The target is phage-shock protein from Paenibacillaceae.

Target sequence: MSVLARILNLTKATANEVLSKLEDPVMMMNQYVRNMEDDIDQLKSELARLKAASRAYNSRLEECVQLAELQQSKAADAMSAGLEAEARLALEARLRYTEQSAEYKHLYDTASMQIAALEQQLDEAKAEYETLLKKREDLSARIKKAEAESRTSAPSFSSGIHHGAAARGFGRVEEKILQWEAQLDLSKQSRGTYGVYSGQSAGGASGTGAQDAGAASAQQERTAILDEQLAELRRKLKTE

Starting minibinder sequence: SLEEQIEAQEERVEALIERLEALNEEFEAVAGDPTLHRLVRMQINRTGIDLILAQITLIELKREEAAQ

Predicted complex (target, then binder):
């Protein structure tokens, strides 16, 4: 029997019958609030992971750009000294760094888009969470009033309204939520101090693909690119 | 009239139950998409709390009717 079938049966009863047959509304409401807290925690954890990866990608991107620039300078110096073989080796290294930087740029851009999407989802989740907390406070006050009115007008066992049950359920759940929020804050603080994911996950995102079918064509294309770049350096030396 | 308020609130409870049933079906249907799965769960949570509040309102109205 679904939870919805139980809820539906309550709509046709008298006020006291509805109240006495209503499953613990505090327990149900706190489960919904807890579900939202779990979703927010997952969003925060994912966001922190993506931000750490994005910083790592950007750092590697900047390093590859600088190394490519260094190799370009080495190629130019070698050509000025008439050392074309040395210039070609430097241009090969520059091409490798340029290819690596393109891979890190792609990873960085992808992570940046995911970060923006998660930040929006987190903001929406936080706003909804605040709304749910206000509704929980309203529910708590109205249940407390309903139990006090039932006790005052008909304090018999058959009233079935466990005065302390709903109020104790609220108090107990609120206390546990506060304890859990404190534990979550400490855990997040602890995890945040551990830093980014270590090791090969960040490196493993590099594009080591492009194997058999593209390898021969890629080698010929690379050779053509290097030849063109050498010719460009010769032209620059002539016009310098 | 109180009787009209009770009828309106009963209709609201029924509408919220129907919405919650539809959301639970959607929740299972989007289980493979973590983003949609979370968004539907947020709607379930909101609708579930609204339903609880609507039932409490109905109790209050029926008690007021019985006191007349």
């Amino acid at each position: 029997m679904s939870v919805l079938a139980r809820i539906l049966n309550l709509t046709k009863a008298t006020a006291n019958e509805v109240l006495s047959k209503l499953e613990d509304p505090v327990m149900m409401m706190n489960q919904y609030v807890r579900n939202m807290e779990d979703d927010i925690d997952q969003l925060k954890s994912e966001l922190a992971r993506l931000k750490a990866a994005s910083r790592a990608y950007n750092s590697r991107l900047e390093e590859c750009v600088q190394l490519a620039e260094l190799q370009q300078s080495k190629a130019a110096d070698a050509m000025s000294a008439g050392l074309e073989a040395e210039a070609r080796l430097a241009l090969e290294a520059r091409l490798r760094y340029t290819e690596q930087s393109a891979e890190y740029k792609h990873l960085y851009d992808t992570a940046s888009m995911q970060i923006a999407a998660l930040e929006q989802q987190l903001d929406e989740a936080k706003a909804e969470y605040e709304t749910l907390l206000k509704k929980r406070e309203d529910l708590s006050a109205r249940i407390k009033k309903a139990e006090a009115e039932s006790r005052t007008s008909a304090p018999s066992f058959s009233s079935g309204i466990h005065h302390g049950a709903a109020a104790r359920g609220f108090g107990r759940v609120e206390e546990k939520i506060l304890q859990w929020e404190a534990q979550l804050d400490l855990s997040k603080q602890s995890r945040g101090t551990y830093g980014v994911y270590s090791g090969q996950s960040a490196g493993g995102a590099s594009g080591t693909g492009a194997q058999d079918a593209g390898a021969a064509s890629a080698q010929q294309e690379r050779t053509a690119i290097l030849d063109e770049q050498l010719a460009e350096l010769r032209r620059k030396l002539k016009t310098e | 009239s109180l009787e009209e308020q009770i009828e309106a609130q009963e209709e609201r409870v029924e509408a919220l139950i129907e919405r919650l049933e539809a959301l639970n079906e959607e929740f299972e249907a989007v289980a493979g998409d973590p983003t949609l799965h979370r968004l539907v769960r947020m709607q379930i949570n909101r609708t579930g709390i609204d339903l609880i509040l609507a039932q409490i309102t109905l109790i209050e109205l029926k008690r007021e009717e019985a006191a007349q």

All structures and effects on binding described here are computed predictions, not measurements.

The first variant, T57->D, replaces a threonine in binder helix 2 that hydrogen-bonds to target R142. Under this change, predicted affinity stays about level. D57 forms a salt bridge with the same arginine, apparently an even trade. The starting sequence remains the working design.

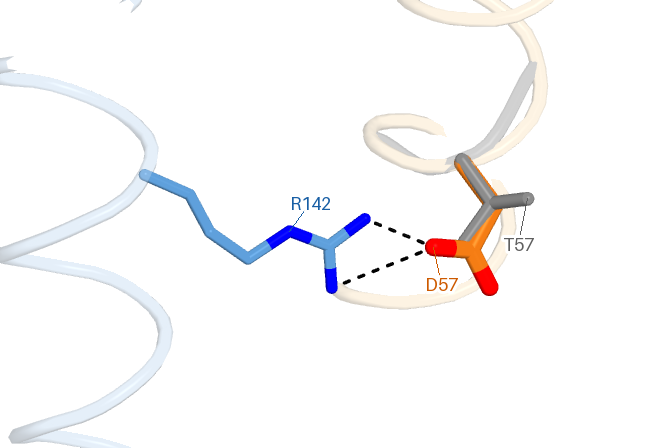
T57->D beside target R142, with the old binder overlaid on the new pose (old side chain gray, new one orange, target residues blue). Throughout, dashed lines are the polar contacts of just the one model drawn; the text follows the consensus of the predictions, so the two can differ.

L58->E and R63->M both lie in helix 2. L58 has no stable partner, whereas R63 contacts target A15 and A146 and pairs with E149. The changes seem to do little to predicted binding and are dropped. E58 remains free, and M63 meets target F157 in a shifted pose, perhaps offsetting the lost polar contacts.

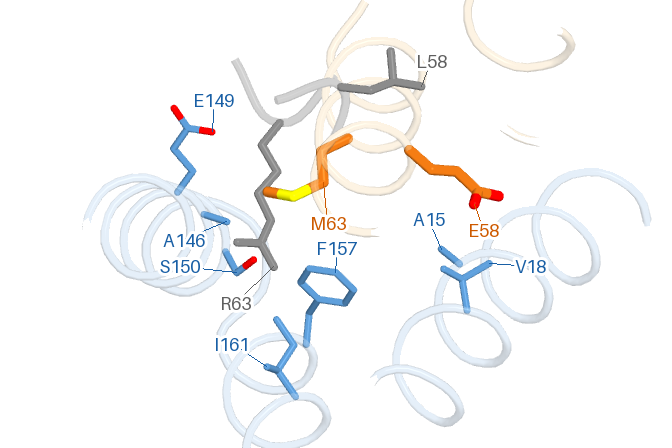
R63->M and L58->E, with target A15, A146, E149 and F157.

I17->E in helix 1 and I59->N in helix 2 replace isoleucines that rest on target I7 and on V18 and L19, respectively. The computed binding verdict is neutral, and neither is kept. E17 only grazes target L19, and N59 target I161, suggesting that the original hydrophobic contacts are dispensable.

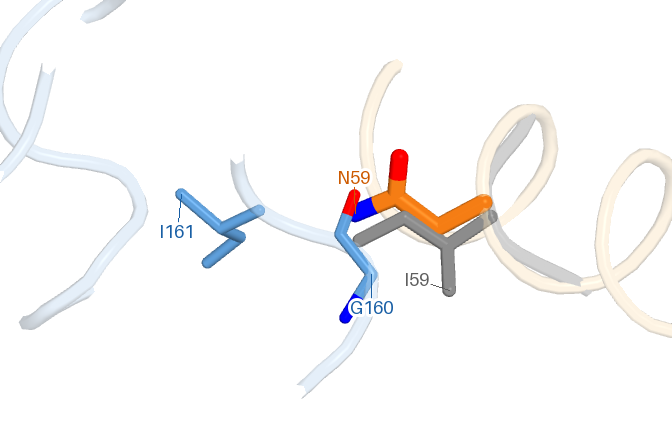
I59->N near target G160 and I161, with the old binder overlaid on the new pose.

The next variant combines L20->M and E21->M in helix 1 with R38->E in helix 2. L20 grazes target Y32, E21 touches target L4, and R38 lies against target L43 and hydrogen-bonds to Q121. According to the model, the combination likely diminishes binding, so it is dropped. No reliable pose emerges. Reversing the charge near target D39 is a plausible cause, though it is not tested alone.

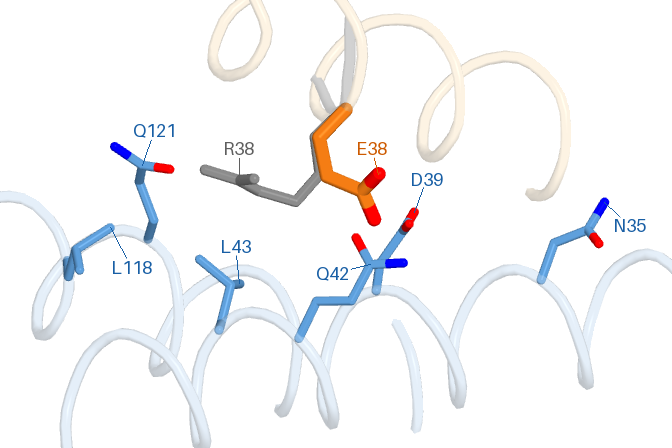
R38->E overlaid on the earlier pose, with target D39, L43 and Q121.

V13->K and E14->R in helix 1, together with L58->V, alter residues with no lasting target contact. This binder is predicted to bind about as strongly as the working design, which stays in place. K13 reaches target L19, R14 brushes target A15, and V58 remains free. The shifted pose adds contacts elsewhere too, without evident benefit.

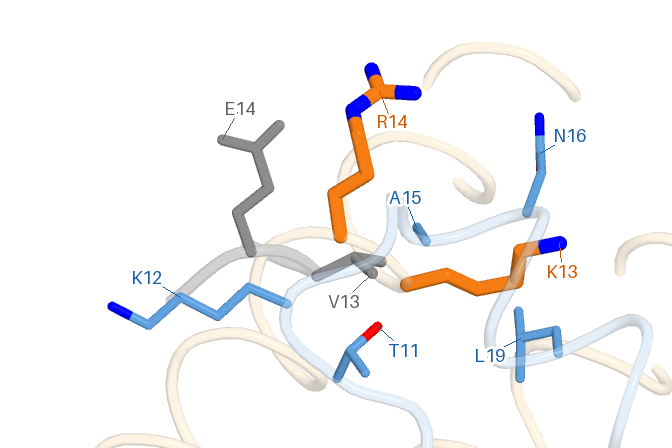
V13->K and E14->R, with target A15, N16 and L19.

T35->Q and G48->Y enlarge helix 2 residues that lightly touch target Q121 and Y32, respectively. In this variant, predicted recognition of the target is poorer, and neither change is kept. The binder cannot be placed with confidence. A ring at position 48 may crowd the surface around target Y32, although Q35 could also contribute.

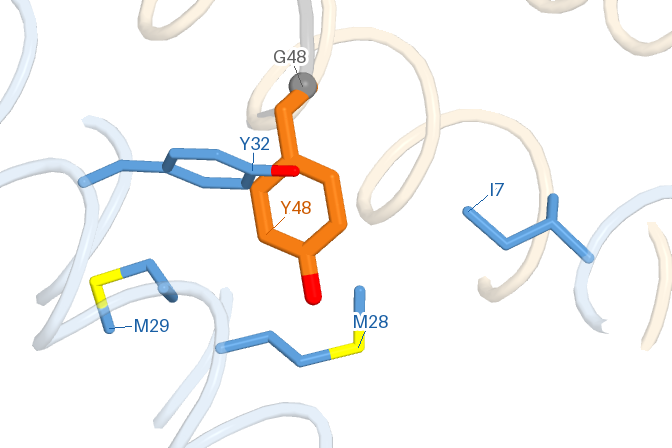
G48->Y overlaid on the earlier pose, with target M28, M29 and Y32.

L58->M changes the unengaged leucine, and E60->D shortens a helix 2 glutamate that pairs with target R142. Under these changes, predicted affinity moves downward, and both are dropped. The pose is uncertain. Since earlier variants tolerate substitutions at position 58, the shorter acid is the likelier cause.

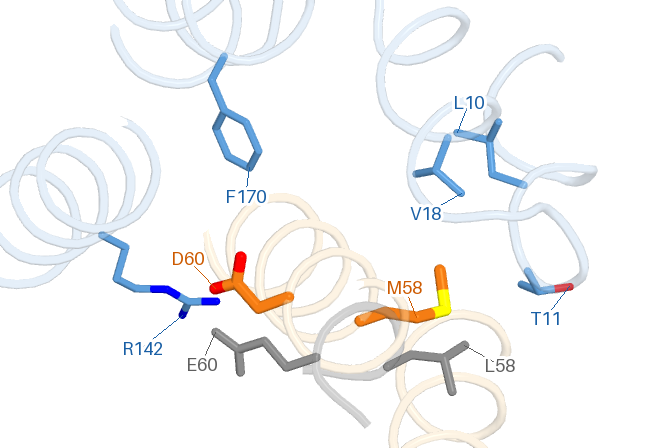
E60->D and L58->M, with target V18, R142 and F170.

I49->M and L51->Y sit midway along helix 2. I49 nestles among target M29, Y32, L132 and K135, while L51 has no regular partner. The changes seem to help predicted binding, and both enter the working design. M49 keeps target M29, L132 and K135, and Y51 lies against target I7 and hydrogen-bonds to the L8 backbone. The flexible methionine, the longer tyrosine or new helix 1 contacts in the shifted pose could each contribute.

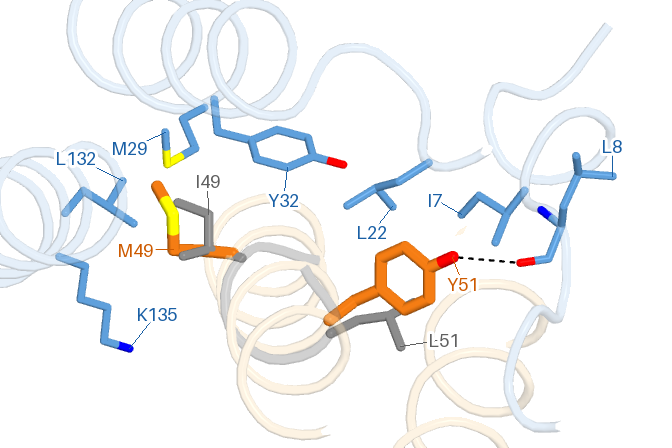
I49->M and L51->Y, with target I7, L8, M29, L132 and K135.

I17->E now comes alone, replacing an isoleucine that touches target I7 and N9. The computed binding verdict is favorable, and E17 is carried forward. It makes no stable contact, but the binder resettles, shedding helix 1 contacts and bringing M49 against target L139. The benefit may be indirect and dependent on context, since the same change was neutral alongside I59->N in the starting design.

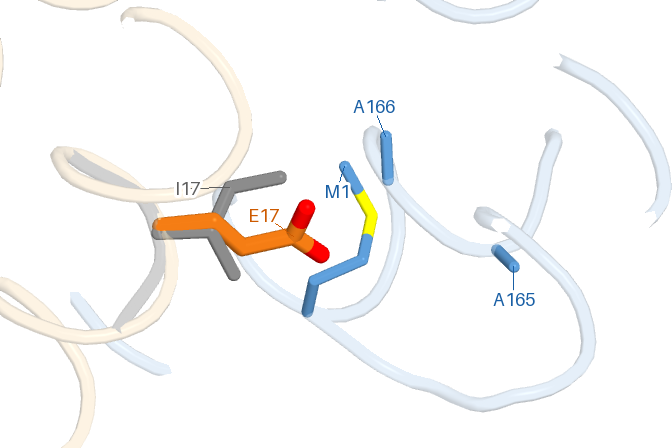
I17->E near target M1, A165 and A166, with the old binder overlaid on the new pose.

E17->Y puts an aromatic ring in place of that free glutamate. From what the model says, it likely has little effect on binding, so E17 stays. Y17 merely brushes target R6, suggesting that negative charge is not essential here.

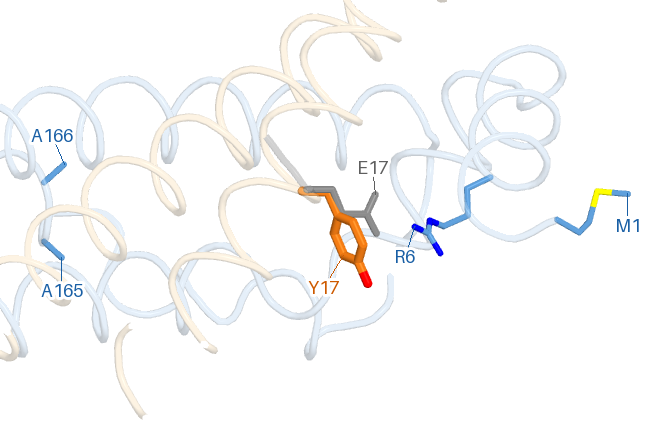
E17->Y, with target M1, R6, A165 and A166.

F27->M alters a helix 1 residue with no steady partner, and G48->W replaces the glycine that grazes target Y32. This binder is predicted to bind far more weakly than the working design and is discarded. M27 stays free, while W48 presses against target L4, M28 and Y32. Binder N45, M49 and Q55 lose their contacts with target N35, L139 and L22, respectively. Together with the tyrosine variant, this suggests that bulk at position 48 unseats helix 2, though neither variant isolates it.

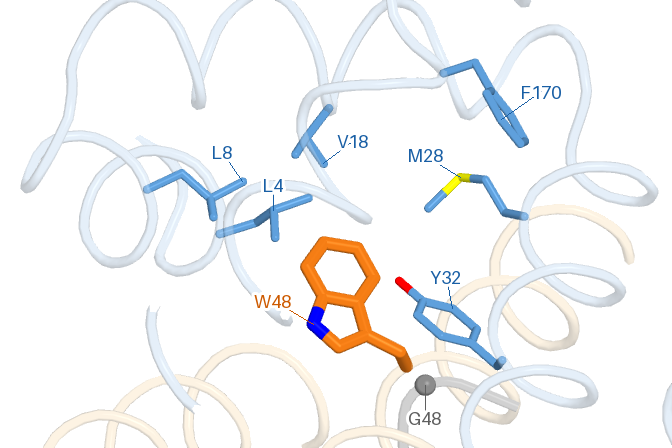
G48->W, with target L4, M28 and Y32.

E21->D, N45->Y and Y51->F come together. E21 and Y51 have no stable contacts at this stage, while N45, in helix 2, lies on target Y32 and hydrogen-bonds to N35. In this variant, modelled recognition is poorer, and the changes are dropped. D21 and F51 remain free. Y45 spreads over target Y32, N35, M36 and L132, but the hydrogen bond disappears, as do contacts farther along the helix. The larger ring may displace more than it adds.

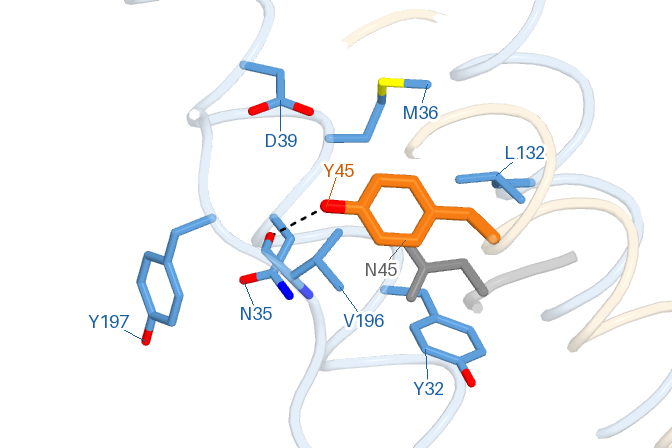
N45->Y, with target Y32, N35, M36 and L132.

H37->Y replaces an unengaged histidine early in helix 2. Under this change, predicted affinity hardly moves, and H37 is retained. Y37 reaches target K176, a contact that appears too peripheral to matter.

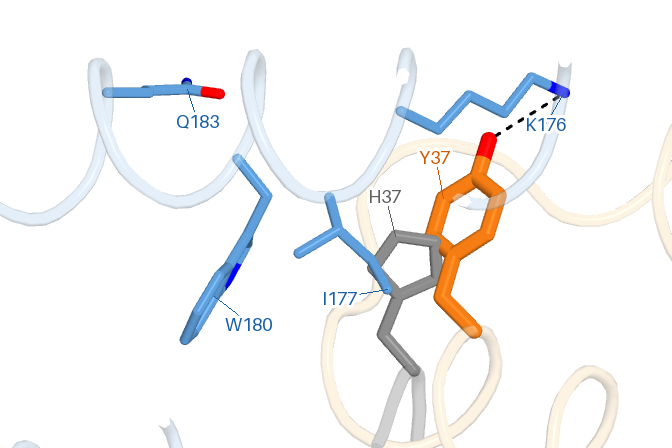
H37->Y, with target K176, I177 and W180.

L53->E, E60->R and R63->Q redistribute charge along helix 2. L53 rests on target L139, E60 pairs with target R142, and R63 engages target A15, N16, A146 and E149. The changes seem to help in the prediction, and all three join the working design. E53 still touches target L139 and forms salt bridges with K135 and R142, despite the nearby acid D138. R60 is free, and Q63 keeps the hydrogen bond to the target A146 backbone and touches E149. An acid between two basic residues plausibly explains the gain, but the changes are not separated.

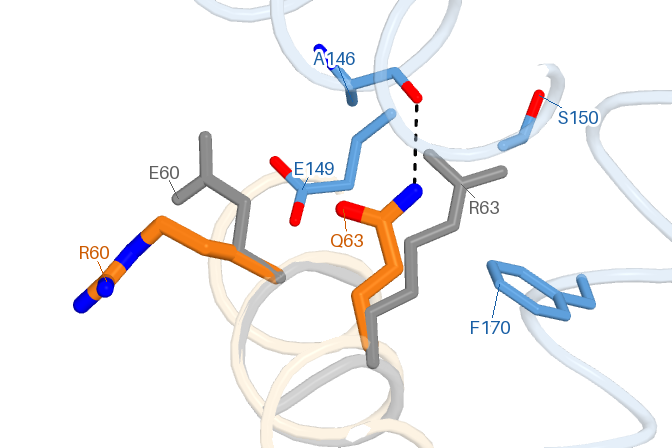
R63->Q and E60->R near target A146, E149 and S150, with the old binder overlaid on the new pose.

R46->M replaces a helix 2 arginine that forms a salt bridge with target E128. The computed binding verdict is unfavorable, so R46 stays. M46 lies against target E128, T131 and L132, but this packing apparently cannot make up for the charge pair.

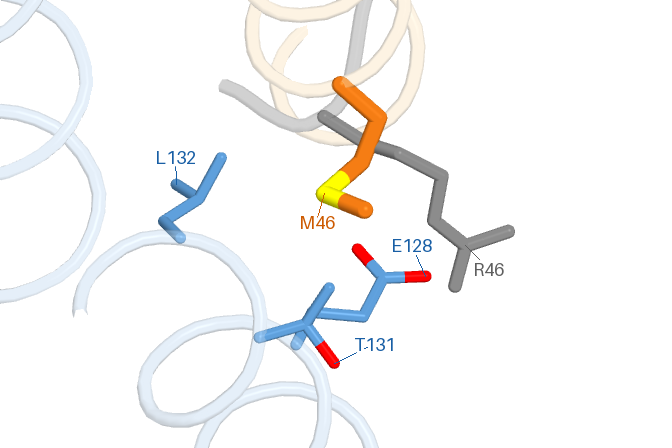
R46->M, with target E128, T131 and L132.

A31->G alters a free loop residue, N45->Y replaces the asparagine on target Y32, and I52->P replaces a helix 2 isoleucine set among target M28, M29 and L139. According to the model, the set likely diminishes binding greatly, and it is discarded. G31 stays free, Y45 gains contacts including a hydrogen bond to target D39, and P52 only skims target P25 and L139. Proline probably both removes hydrophobic packing and distorts the helix, although the other changes may share the blame.

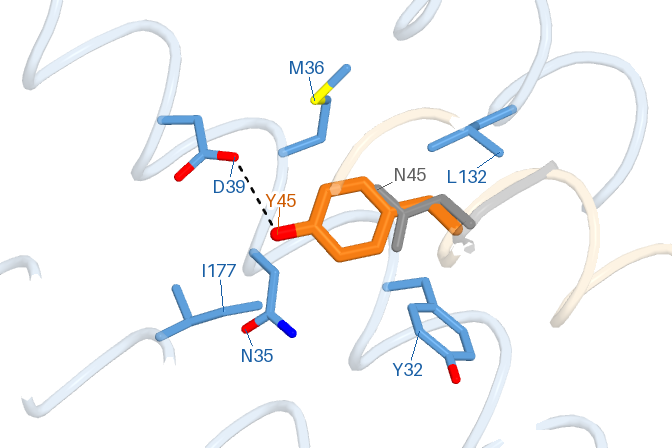
N45->Y near target Y32, N35, M36 and D39, with the old binder overlaid on the new pose.

R41->K and K62->Q both fall in helix 2. R41 touches target N35 and pairs with D39, whereas K62 now has no stable partner. This binder is expected to bind more weakly than the working design, which is retained. Q62 is free, and K41 keeps the salt bridge but loses target N35 as the pose shifts. Arginine's broad guanidinium group may therefore supply more than charge.

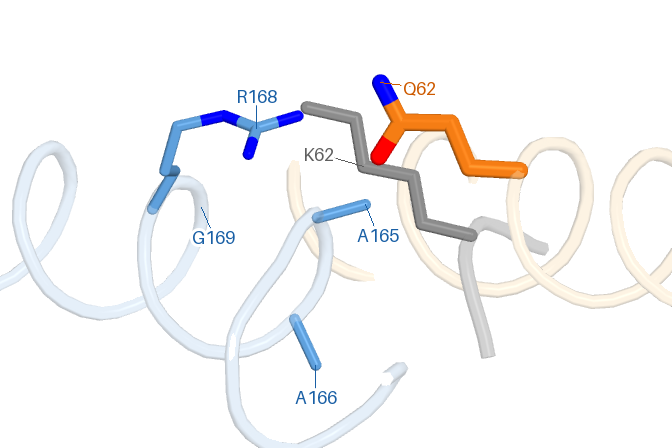
K62->Q, with target A165, A166, R168 and G169.

The best design carries I17->E, I49->M, L51->Y, L53->E, E60->R and R63->Q. It is predicted to bind far better than the start, with a confidently modelled interface.

Final sequence: SLEEQIEAQEERVEALEERLEALNEEFEAVAGDPTLHRLVRMQINRTGMDYIEAQITLIRLKQEEAAQ

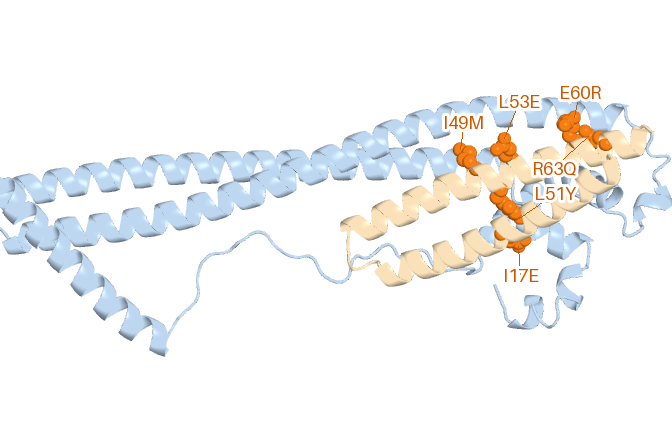
The final complex, with the target pale blue, the binder pale orange and side chains that differ from the start as orange spheres.

The predictions favor a binder that engages this target mainly through helix 2. At its center, hydrophobic M42, M49, I52 and I56 cover a strip that includes target M28, M29, Y32, M36, L132, L139 and I143. Complementary charges border that strip: binder R38, R41 and R46 pair with target E46, D39 and E128, respectively, while binder D50 and E53 meet target K135, with E53 also reaching target R142. Neutral polar N45, Q55, T57 and Q63 contact target Y32, L22, R142 and A146, respectively, and helix 1 adds a salt bridge from E21 to target R6. Binder position 17 does better with glutamate or tyrosine than with isoleucine once M49 and Y51 are present.

The predictions argue most directly against trading R46 for methionine. Evidence from combined changes also disfavors aromatic bulk at binder positions 45 and 48, proline at 52, an acid at 38, lysine at 41 and aspartate at 60. Extra contacts alone do not reliably improve predicted binding, especially when they cost helix 2 its existing fit.